# Nanobody substitutions at the interface with a DUF3768 protein

The target is a DUF3768 domain-containing protein from Pseudomonadota.

Target sequence: MSQPSQQSADRAERIDRIAALNDSLRRSIYSPGRNQIVMTAGVVALVGDVSLFRGFRRRAEILRTVRNYDSFNSDNDPLGEHDFGRFEYESAVLYWKIDYYDLELAWGSPDPANPDVTTRVLTILLAEEY

Starting nanobody (VHH) sequence: EVQLVESGGRLVRTGGSLRLSCAASGFTGSIVKTGWFRQAPGKEREVVAAIGSDNGLSWHADFVKGRFTISRDNAKNTVYLQMNSLKPEDTAVYYCAAWLIGPDGTLKAYWGQGTQVTVSS

Computed backbone of the complex, before any changes:
Amino acid sequence: MSQPSQQSADRAERIDRIAALNDSLRRSIYSPGRNQIVMTAGVVALVGDVSLFRGFRRRAEILRTVRNYDSFNSDNDPLGEHDFGRFEYESAVLYWKIDYYDLELAWGSPDPANPDVTTRVLTILLAEEY
Amino acid sequence: EVQLVESGGRLVRTGGSLRLSCAASGFTGSIVKTGWFRQAPGKEREVVAAIGSDNGLSWHADFVKGRFTISRDNAKNTVYLQMNSLKPEDTAVYYCAAWLIGPDGTLKAYWGQGTQVTVSS
């Protein structure tokens, strides 16, 4: 099996590593560890009172949809980063996105491929909030 | 009509520096992300760097880390690529691309026509 050039191998490995870390956070949406899962005020309002069945159901369905998201292609994820997705829920258009911060959430991550120096924040938001 | 116009590509010597610009116009909706790509003769197009439009977070491909820096000026709808310590292997046509949310809420990519960078030994 031929090896790609060192430059090509390094590029592929880094992008794949970022995507794997993003997938890991998204698939572990209920247990993000030191990363964060955030719903915006618009999404919270869409969900409603989670102590009621409707609110509990809506939150669960939204989180499950994000956790199971796998609709990446060259048009909507041209970098191969797996950091942004669009879905519909009960006639609303929503997005989820992952941003990379340093450990203090003060600045951007110095290396998004390195989880030891990165805090990932996955945000679920209404399209109109974007 | 959406237009992305790259500029700044030229011939430079190894070790030299160059700044590319990508000016965006003619769009409606929101720009989500802007990126720089390159394509050398006989090679596939590859990502160089990208920057998020709302929070300014950026990243760079490993093969340009420490040498190239992406930045933006939202007032001018312009994204820059500062290229330092240029090497002959950086010779390529450089394209900018922008991902926009259209009226239907769908993310679409738009591409510039490219600017040639040539690095001589």

The site on the target spans an acidic loop (Asp75 to Asp83), strands carrying Phe84, Tyr95, Lys97 and Asp99, a helix bearing Arg11 and Arg14, and the terminal Tyr130. Residues are numbered sequentially along each chain, not by an antibody scheme. All structures and binding outcomes here are predictions, with no experimental measurements behind them. Each mutant is compared with its parent, the best design up to that point.

## 1. L57D

Leu57, in CDR2 of the starting binder, rests against target Gly108. With L57D, predicted binding is reduced. The mutant cannot be placed reliably on the target, so its contacts are unknown. A carboxylate may be poorly suited to a position near target Asp99.

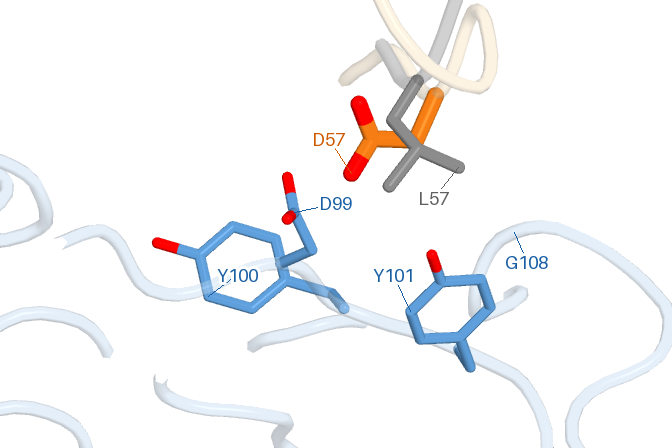
L57D near target Asp99, Tyr100, Tyr101 and Gly108, with the old side chain in gray, the new one in orange and target residues in blue. The close-ups each come from a single predicted structure, whose polar contacts are dashed; a bond that most other predictions lack is treated as absent in the text.

## 2. G52W

G52W replaces a CDR2 glycine that has no consistent target contact. Predicted binding is improved, and this mutant becomes the parent. Trp52 lies against target Lys97. Binder Leu57 also gains contact with target Tyr101, while binder Trp59 meets target Tyr100 and hydrogen-bonds to Glu81. The indole probably fills vacant space beside the lysine and helps seat its neighbors.

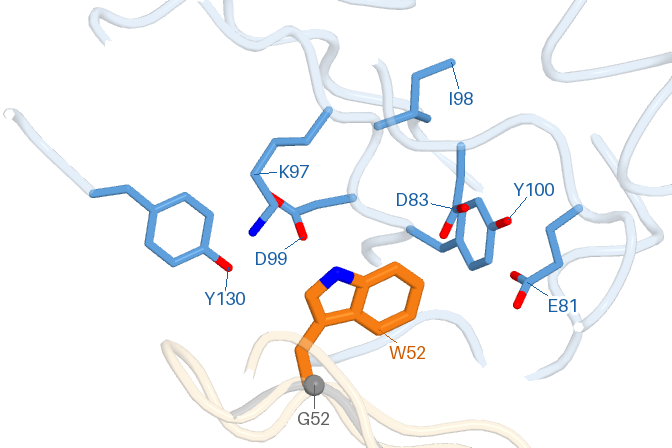
G52W with target Glu81, Asp83, Lys97, Asp99 and Tyr100.

## 3. G102L and G105L

G102L and G105L both alter CDR3. Gly102 makes no lasting contact, whereas the Gly105 backbone hydrogen-bonds to target Arg86 and Tyr95. The mutant is expected to be a stronger binder, and both substitutions are carried forward.

Leu105 keeps the backbone bonds and adds packing against target Val93 and Ala127, and binder Lys108 gains a salt bridge to target Asp75. Leu102 still has no regular partner. Hydrophobic packing at position 105 is the likelier explanation, although the two substitutions are not separated here.

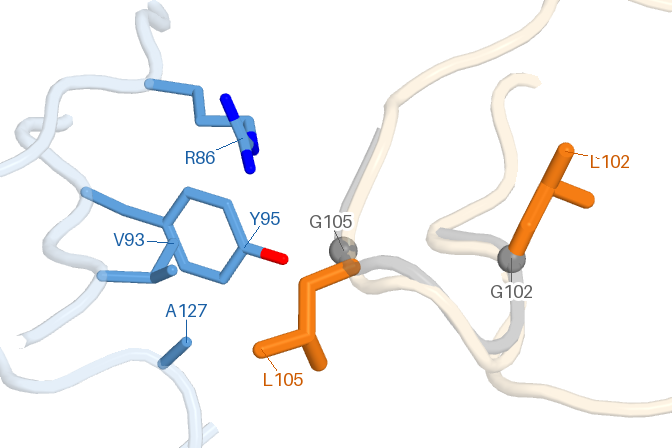
G102L and G105L with target Arg86, Val93, Tyr95 and Ala127.

## 4. D54E and A109N

D54E lengthens a CDR2 residue that forms a salt bridge with target Lys97. A109N replaces a CDR3 alanine that touches target Asp75 and Pro78 and shares a backbone hydrogen bond with Asp75. Predicted binding is much weaker, and the parent is retained.

Glu54 keeps the salt bridge and Asn109 the packing, but the backbone bond is lost. So are the links from binder Asn55 to target Asp99 and from binder Lys108 to target Asp75. Either larger side chain could be displacing its loop.

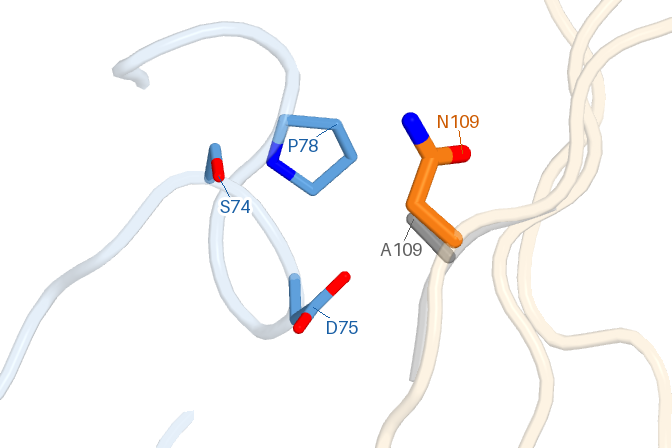
A109N beside target Ser74, Asp75 and Pro78.

## 5. I101Y

In CDR3, I101Y replaces an isoleucine packed against target Tyr95 and Tyr130. The mutant is far inferior by the score. No dependable model of the complex emerges, but a long, rigid phenol may not fit the space that isoleucine occupies beside these rings.

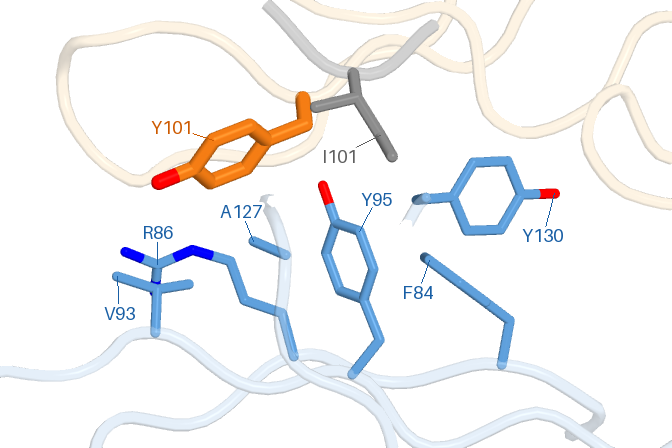
I101Y among target Phe84, Arg86, Val93, Tyr95, Ala127 and Tyr130.

## 6. L105D and L107V

L105D changes the leucine that covers target Val93 and Ala127, and L107V shortens a CDR3 leucine that touches target Asn76 and Phe84. Predicted binding is weaker. Asp105 keeps only the backbone bonds, Val107 reaches only Phe84, and the salt bridge from binder Lys108 disappears. Loss of nonpolar contact at either position is a plausible cause.

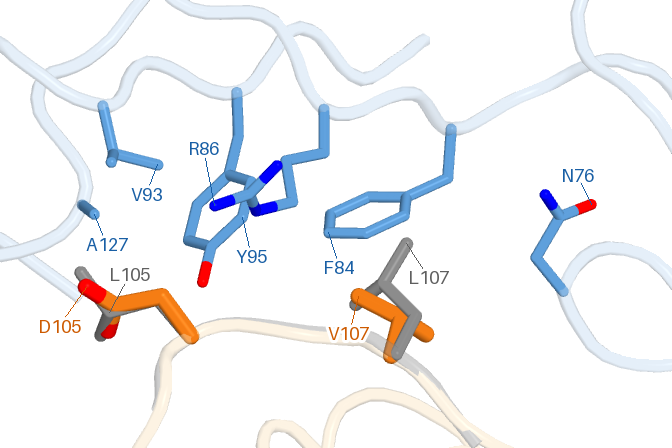
L105D and L107V with target Asn76, Phe84, Val93 and Ala127.

## 7. N55S and K108T

N55S alters the CDR2 residue that hydrogen-bonds to target Asp99, and K108T alters the CDR3 partner of target Asp75. Together they greatly reduce predicted binding. Ser55 has no stable contact, and Thr108 only grazes Asp75. Binder Leu107 trades target Asn76 for Gly85, Arg86 and Tyr95, which apparently does not offset the lost polar interactions. The share of each substitution is unresolved.

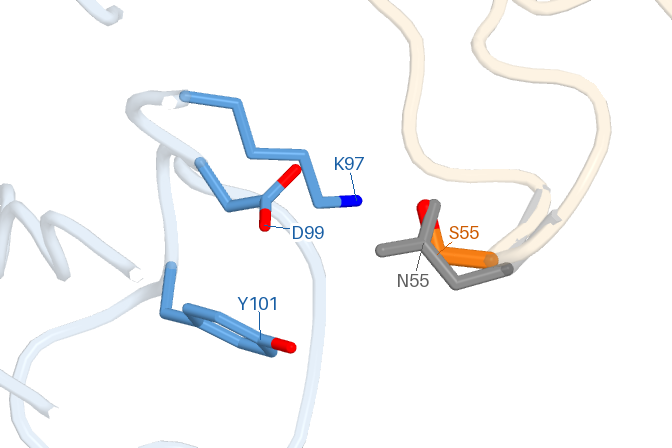
N55S near target Lys97, Asp99 and Tyr101.

## 8. W52E and L57T

In the parent, Trp52 contacts target Phe84 and Lys97, and Leu57 contacts target Asp99 and Tyr101. The mutant carrying W52E and L57T is expected to be a weaker binder. Glu52 sits close to the like charges of target Glu81, Asp83 and Asp99. Thr57 now touches target Tyr100, which binder Trp59 no longer reaches. Repulsion and lost packing probably both contribute.

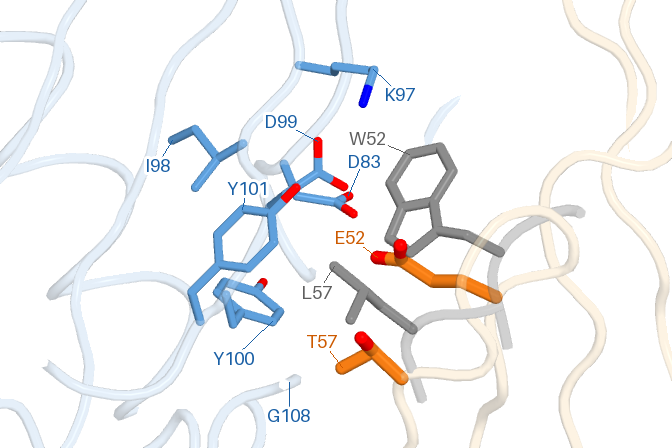
W52E and L57T with target Asp83, Lys97, Asp99, Tyr100 and Tyr101.

## 9. K33T and W99Y

K33T removes a CDR1 lysine that touches target Leu79 and forms salt bridges with Glu81 and Asp83. W99Y replaces a CDR3 tryptophan that lies against target Asn76, Pro78 and Phe84 and hydrogen-bonds to the Asn76 backbone. Predicted binding is sharply reduced, and the bound arrangement is uncertain. Losing the positive charge opposite the acidic loop is a likely cost, though Tyr99 may also matter.

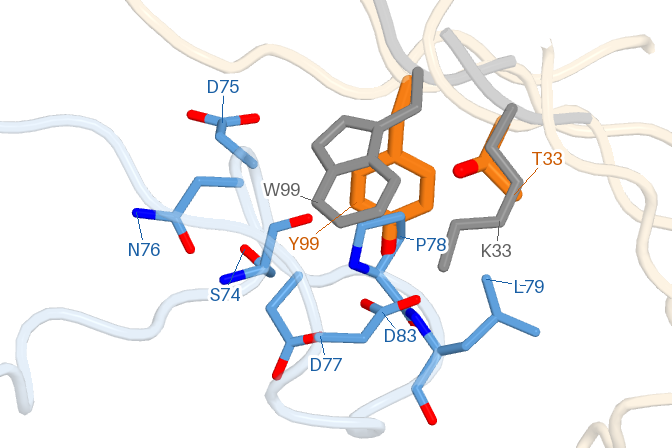
K33T and W99Y, overlaid on the parent's pose, with target Asn76, Pro78, Leu79 and Asp83.

## 10. K33N and L57F

K33N puts a neutral amide in place of the lysine paired with target Glu81 and Asp83, and L57F enlarges the residue touching target Asp99 and Tyr101. By the score, this mutant is far inferior. It yields no trustworthy interface to inspect. It shares the loss of Lys33 with the preceding mutant, which suggests that the charge matters, but neither isolates that change.

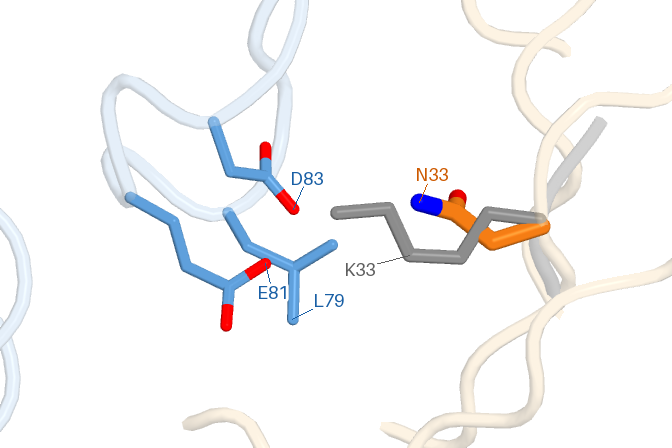
K33N, overlaid on the parent's pose, with target Leu79, Glu81 and Asp83.

## 11. L105V

L105V shortens the side chain resting on target Val93 and Ala127. Predicted binding is reduced. Val105 touches the same residues and keeps the backbone bonds to target Arg86 and Tyr95, so the contacts do not explain the difference. Leucine's longer reach may give a closer fit.

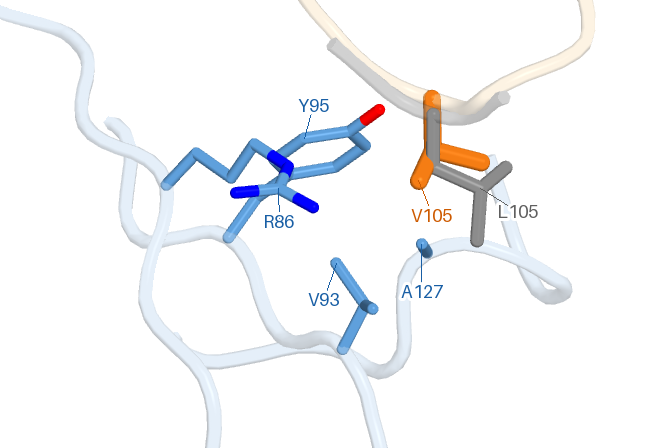
L105V with target Arg86, Val93, Tyr95 and Ala127.

## 12. D54G

D54G removes the carboxylate paired with target Lys97. The result is expected to be a much weaker binder. Gly54 makes no persistent contact, and no other interaction changes. This points to the salt bridge as important, although glycine may also loosen CDR2.

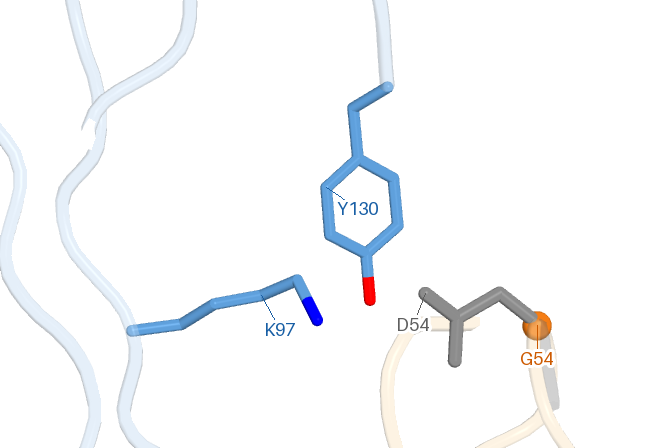
D54G near target Lys97 and Tyr130.

## 13. A50F

A50F enlarges a CDR2 alanine that only brushes target Leu79. Predicted binding is greatly reduced. Phe50 does pack against Leu79, but binder Trp59 loses contact with target Ile15 and Glu81, including its hydrogen bond. The ring appears to gain its own contact by crowding out more valuable ones.

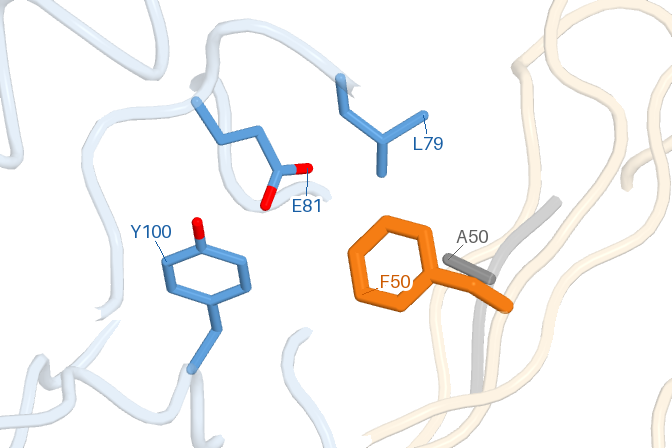
A50F with target Leu79, Glu81 and Tyr100.

## 14. K33R and L57I

K33R exchanges the basic residue that contacts target Leu79, Glu81 and Asp83, and L57I alters the branching of the residue on target Asp99 and Tyr101. The mutant is inferior by the score. Arg33 keeps the salt bridges but not the Leu79 contact, Ile57 keeps its partners, and binder Lys108 loses its bridge to target Asp75. Side-chain shape seems to matter at one or both positions, even with charge and hydrophobicity conserved.

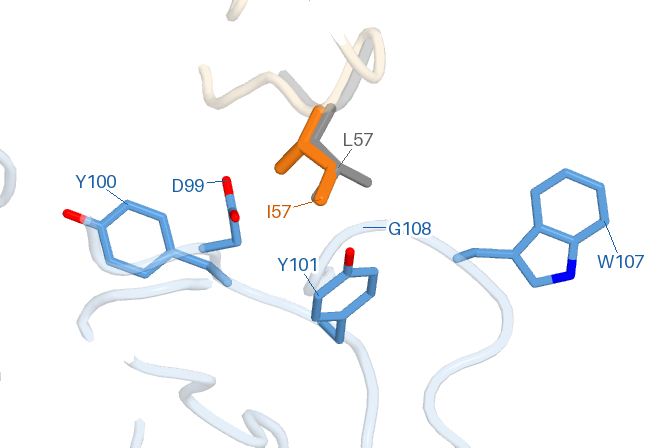
L57I among target Asp99, Tyr100, Tyr101, Trp107 and Gly108.

## 15. S30I and W99L

S30I replaces a CDR1 serine with no regular target contact. W99L replaces the tryptophan that packs against target Asn76, Pro78 and Phe84 and bonds to the Asn76 backbone. Predicted binding is much stronger, and the mutant becomes the parent.

Ile30 reaches target Tyr130, and Leu99 retains the packing partners without the hydrogen bond. Binder Leu107 gains contact with target Gly85, Arg86 and Tyr95, while binder Asn55 loses its bond to target Asp99. The gain may come from covering Tyr130, from CDR3 settling around a smaller residue, or from both.

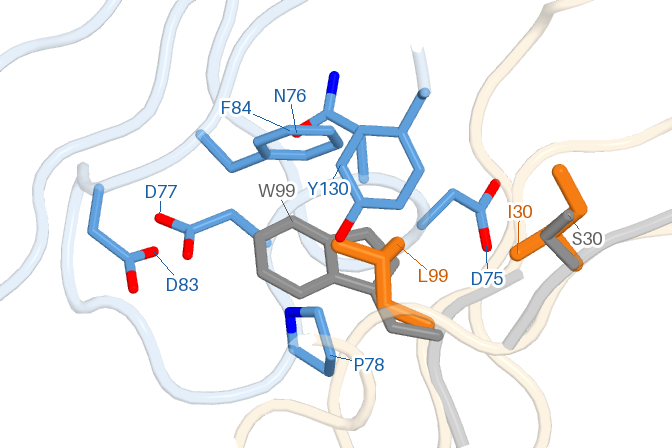
S30I and W99L with target Asn76, Pro78, Phe84 and Tyr130.

## 16. D54W

D54W places an indole where aspartate forms the salt bridge with target Lys97. Predicted binding is much weaker, so the parent stands. Trp54 lies against Lys97 without pairing its charge, and binder Trp52, Leu57 and Trp59 lose contact with target Lys97, Asp99 and Tyr100, respectively. New contacts from binder Lys33 to target Leu79 and from binder Trp52 to target Asp83 apparently do not compensate.

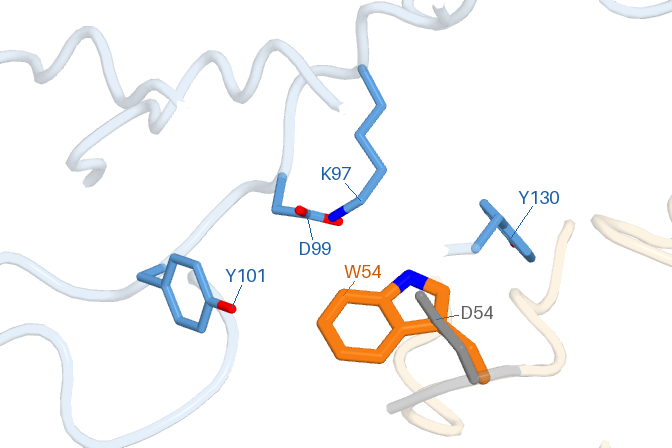
D54W with target Lys97, Asp99, Tyr101 and Tyr130.

## Final design

The best design is mutant 15, which carries S30I, G52W, W99L, G102L and G105L. Its interface is modelled with confidence, and its predicted binding is much stronger than that of the starting nanobody.

Final sequence: EVQLVESGGRLVRTGGSLRLSCAASGFTGIIVKTGWFRQAPGKEREVVAAIWSDNGLSWHADFVKGRFTISRDNAKNTVYLQMNSLKPEDTAVYYCAALLILPDLTLKAYWGQGTQVTVSS

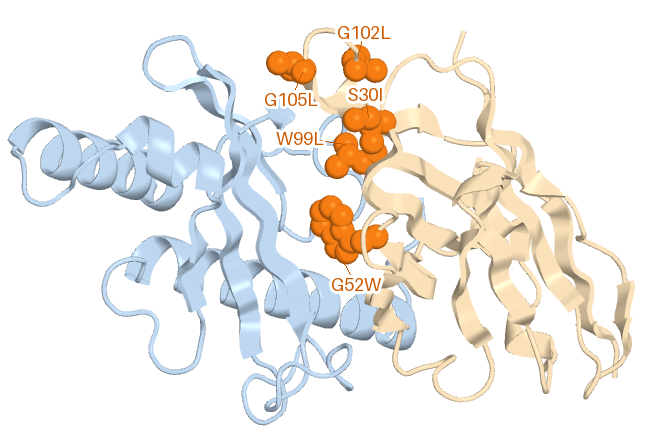
The final complex, with the target in pale blue, the binder in pale orange and the side chains that differ from the start as orange spheres.

## What the target wants from a binder

The predictions favor matched charges, with binder Asp54 opposite target Lys97 and binder Lys33 opposite target Glu81 and Asp83. The evidence is clearest for Asp54, where two single substitutions each weaken predicted binding greatly. Support for Lys33, and for binder Lys108 opposite target Asp75, comes only from double mutants.

Around these charges, the predictions favor well-fitted hydrophobic side chains. In CDR2, these are Trp52 against target Phe84 and Lys97, Leu57 against Tyr101, and Trp59 against Ile15, Glu81 and Tyr100. In CDR3, aliphatic residues suit the surface: Ile101 against target Tyr95 and Tyr130, Leu105 over Val93 and Ala127, and Leu107 on Phe84. Binder Ile30 and Leu99 are favored as a pair, and their mutant suggests that the hydrogen bonds from binder Asn55 and Trp99 can be given up when packing improves.

The predictions disfavor bulky aromatic rings at binder positions 50, 54 and 101, a shorter side chain at 105, and an acid at 57. Acids at 52 and 105 also appear unsuitable, though each is tested alongside another substitution. Conservative changes warrant care as well, since a residue can keep the same partners while predicted binding falls.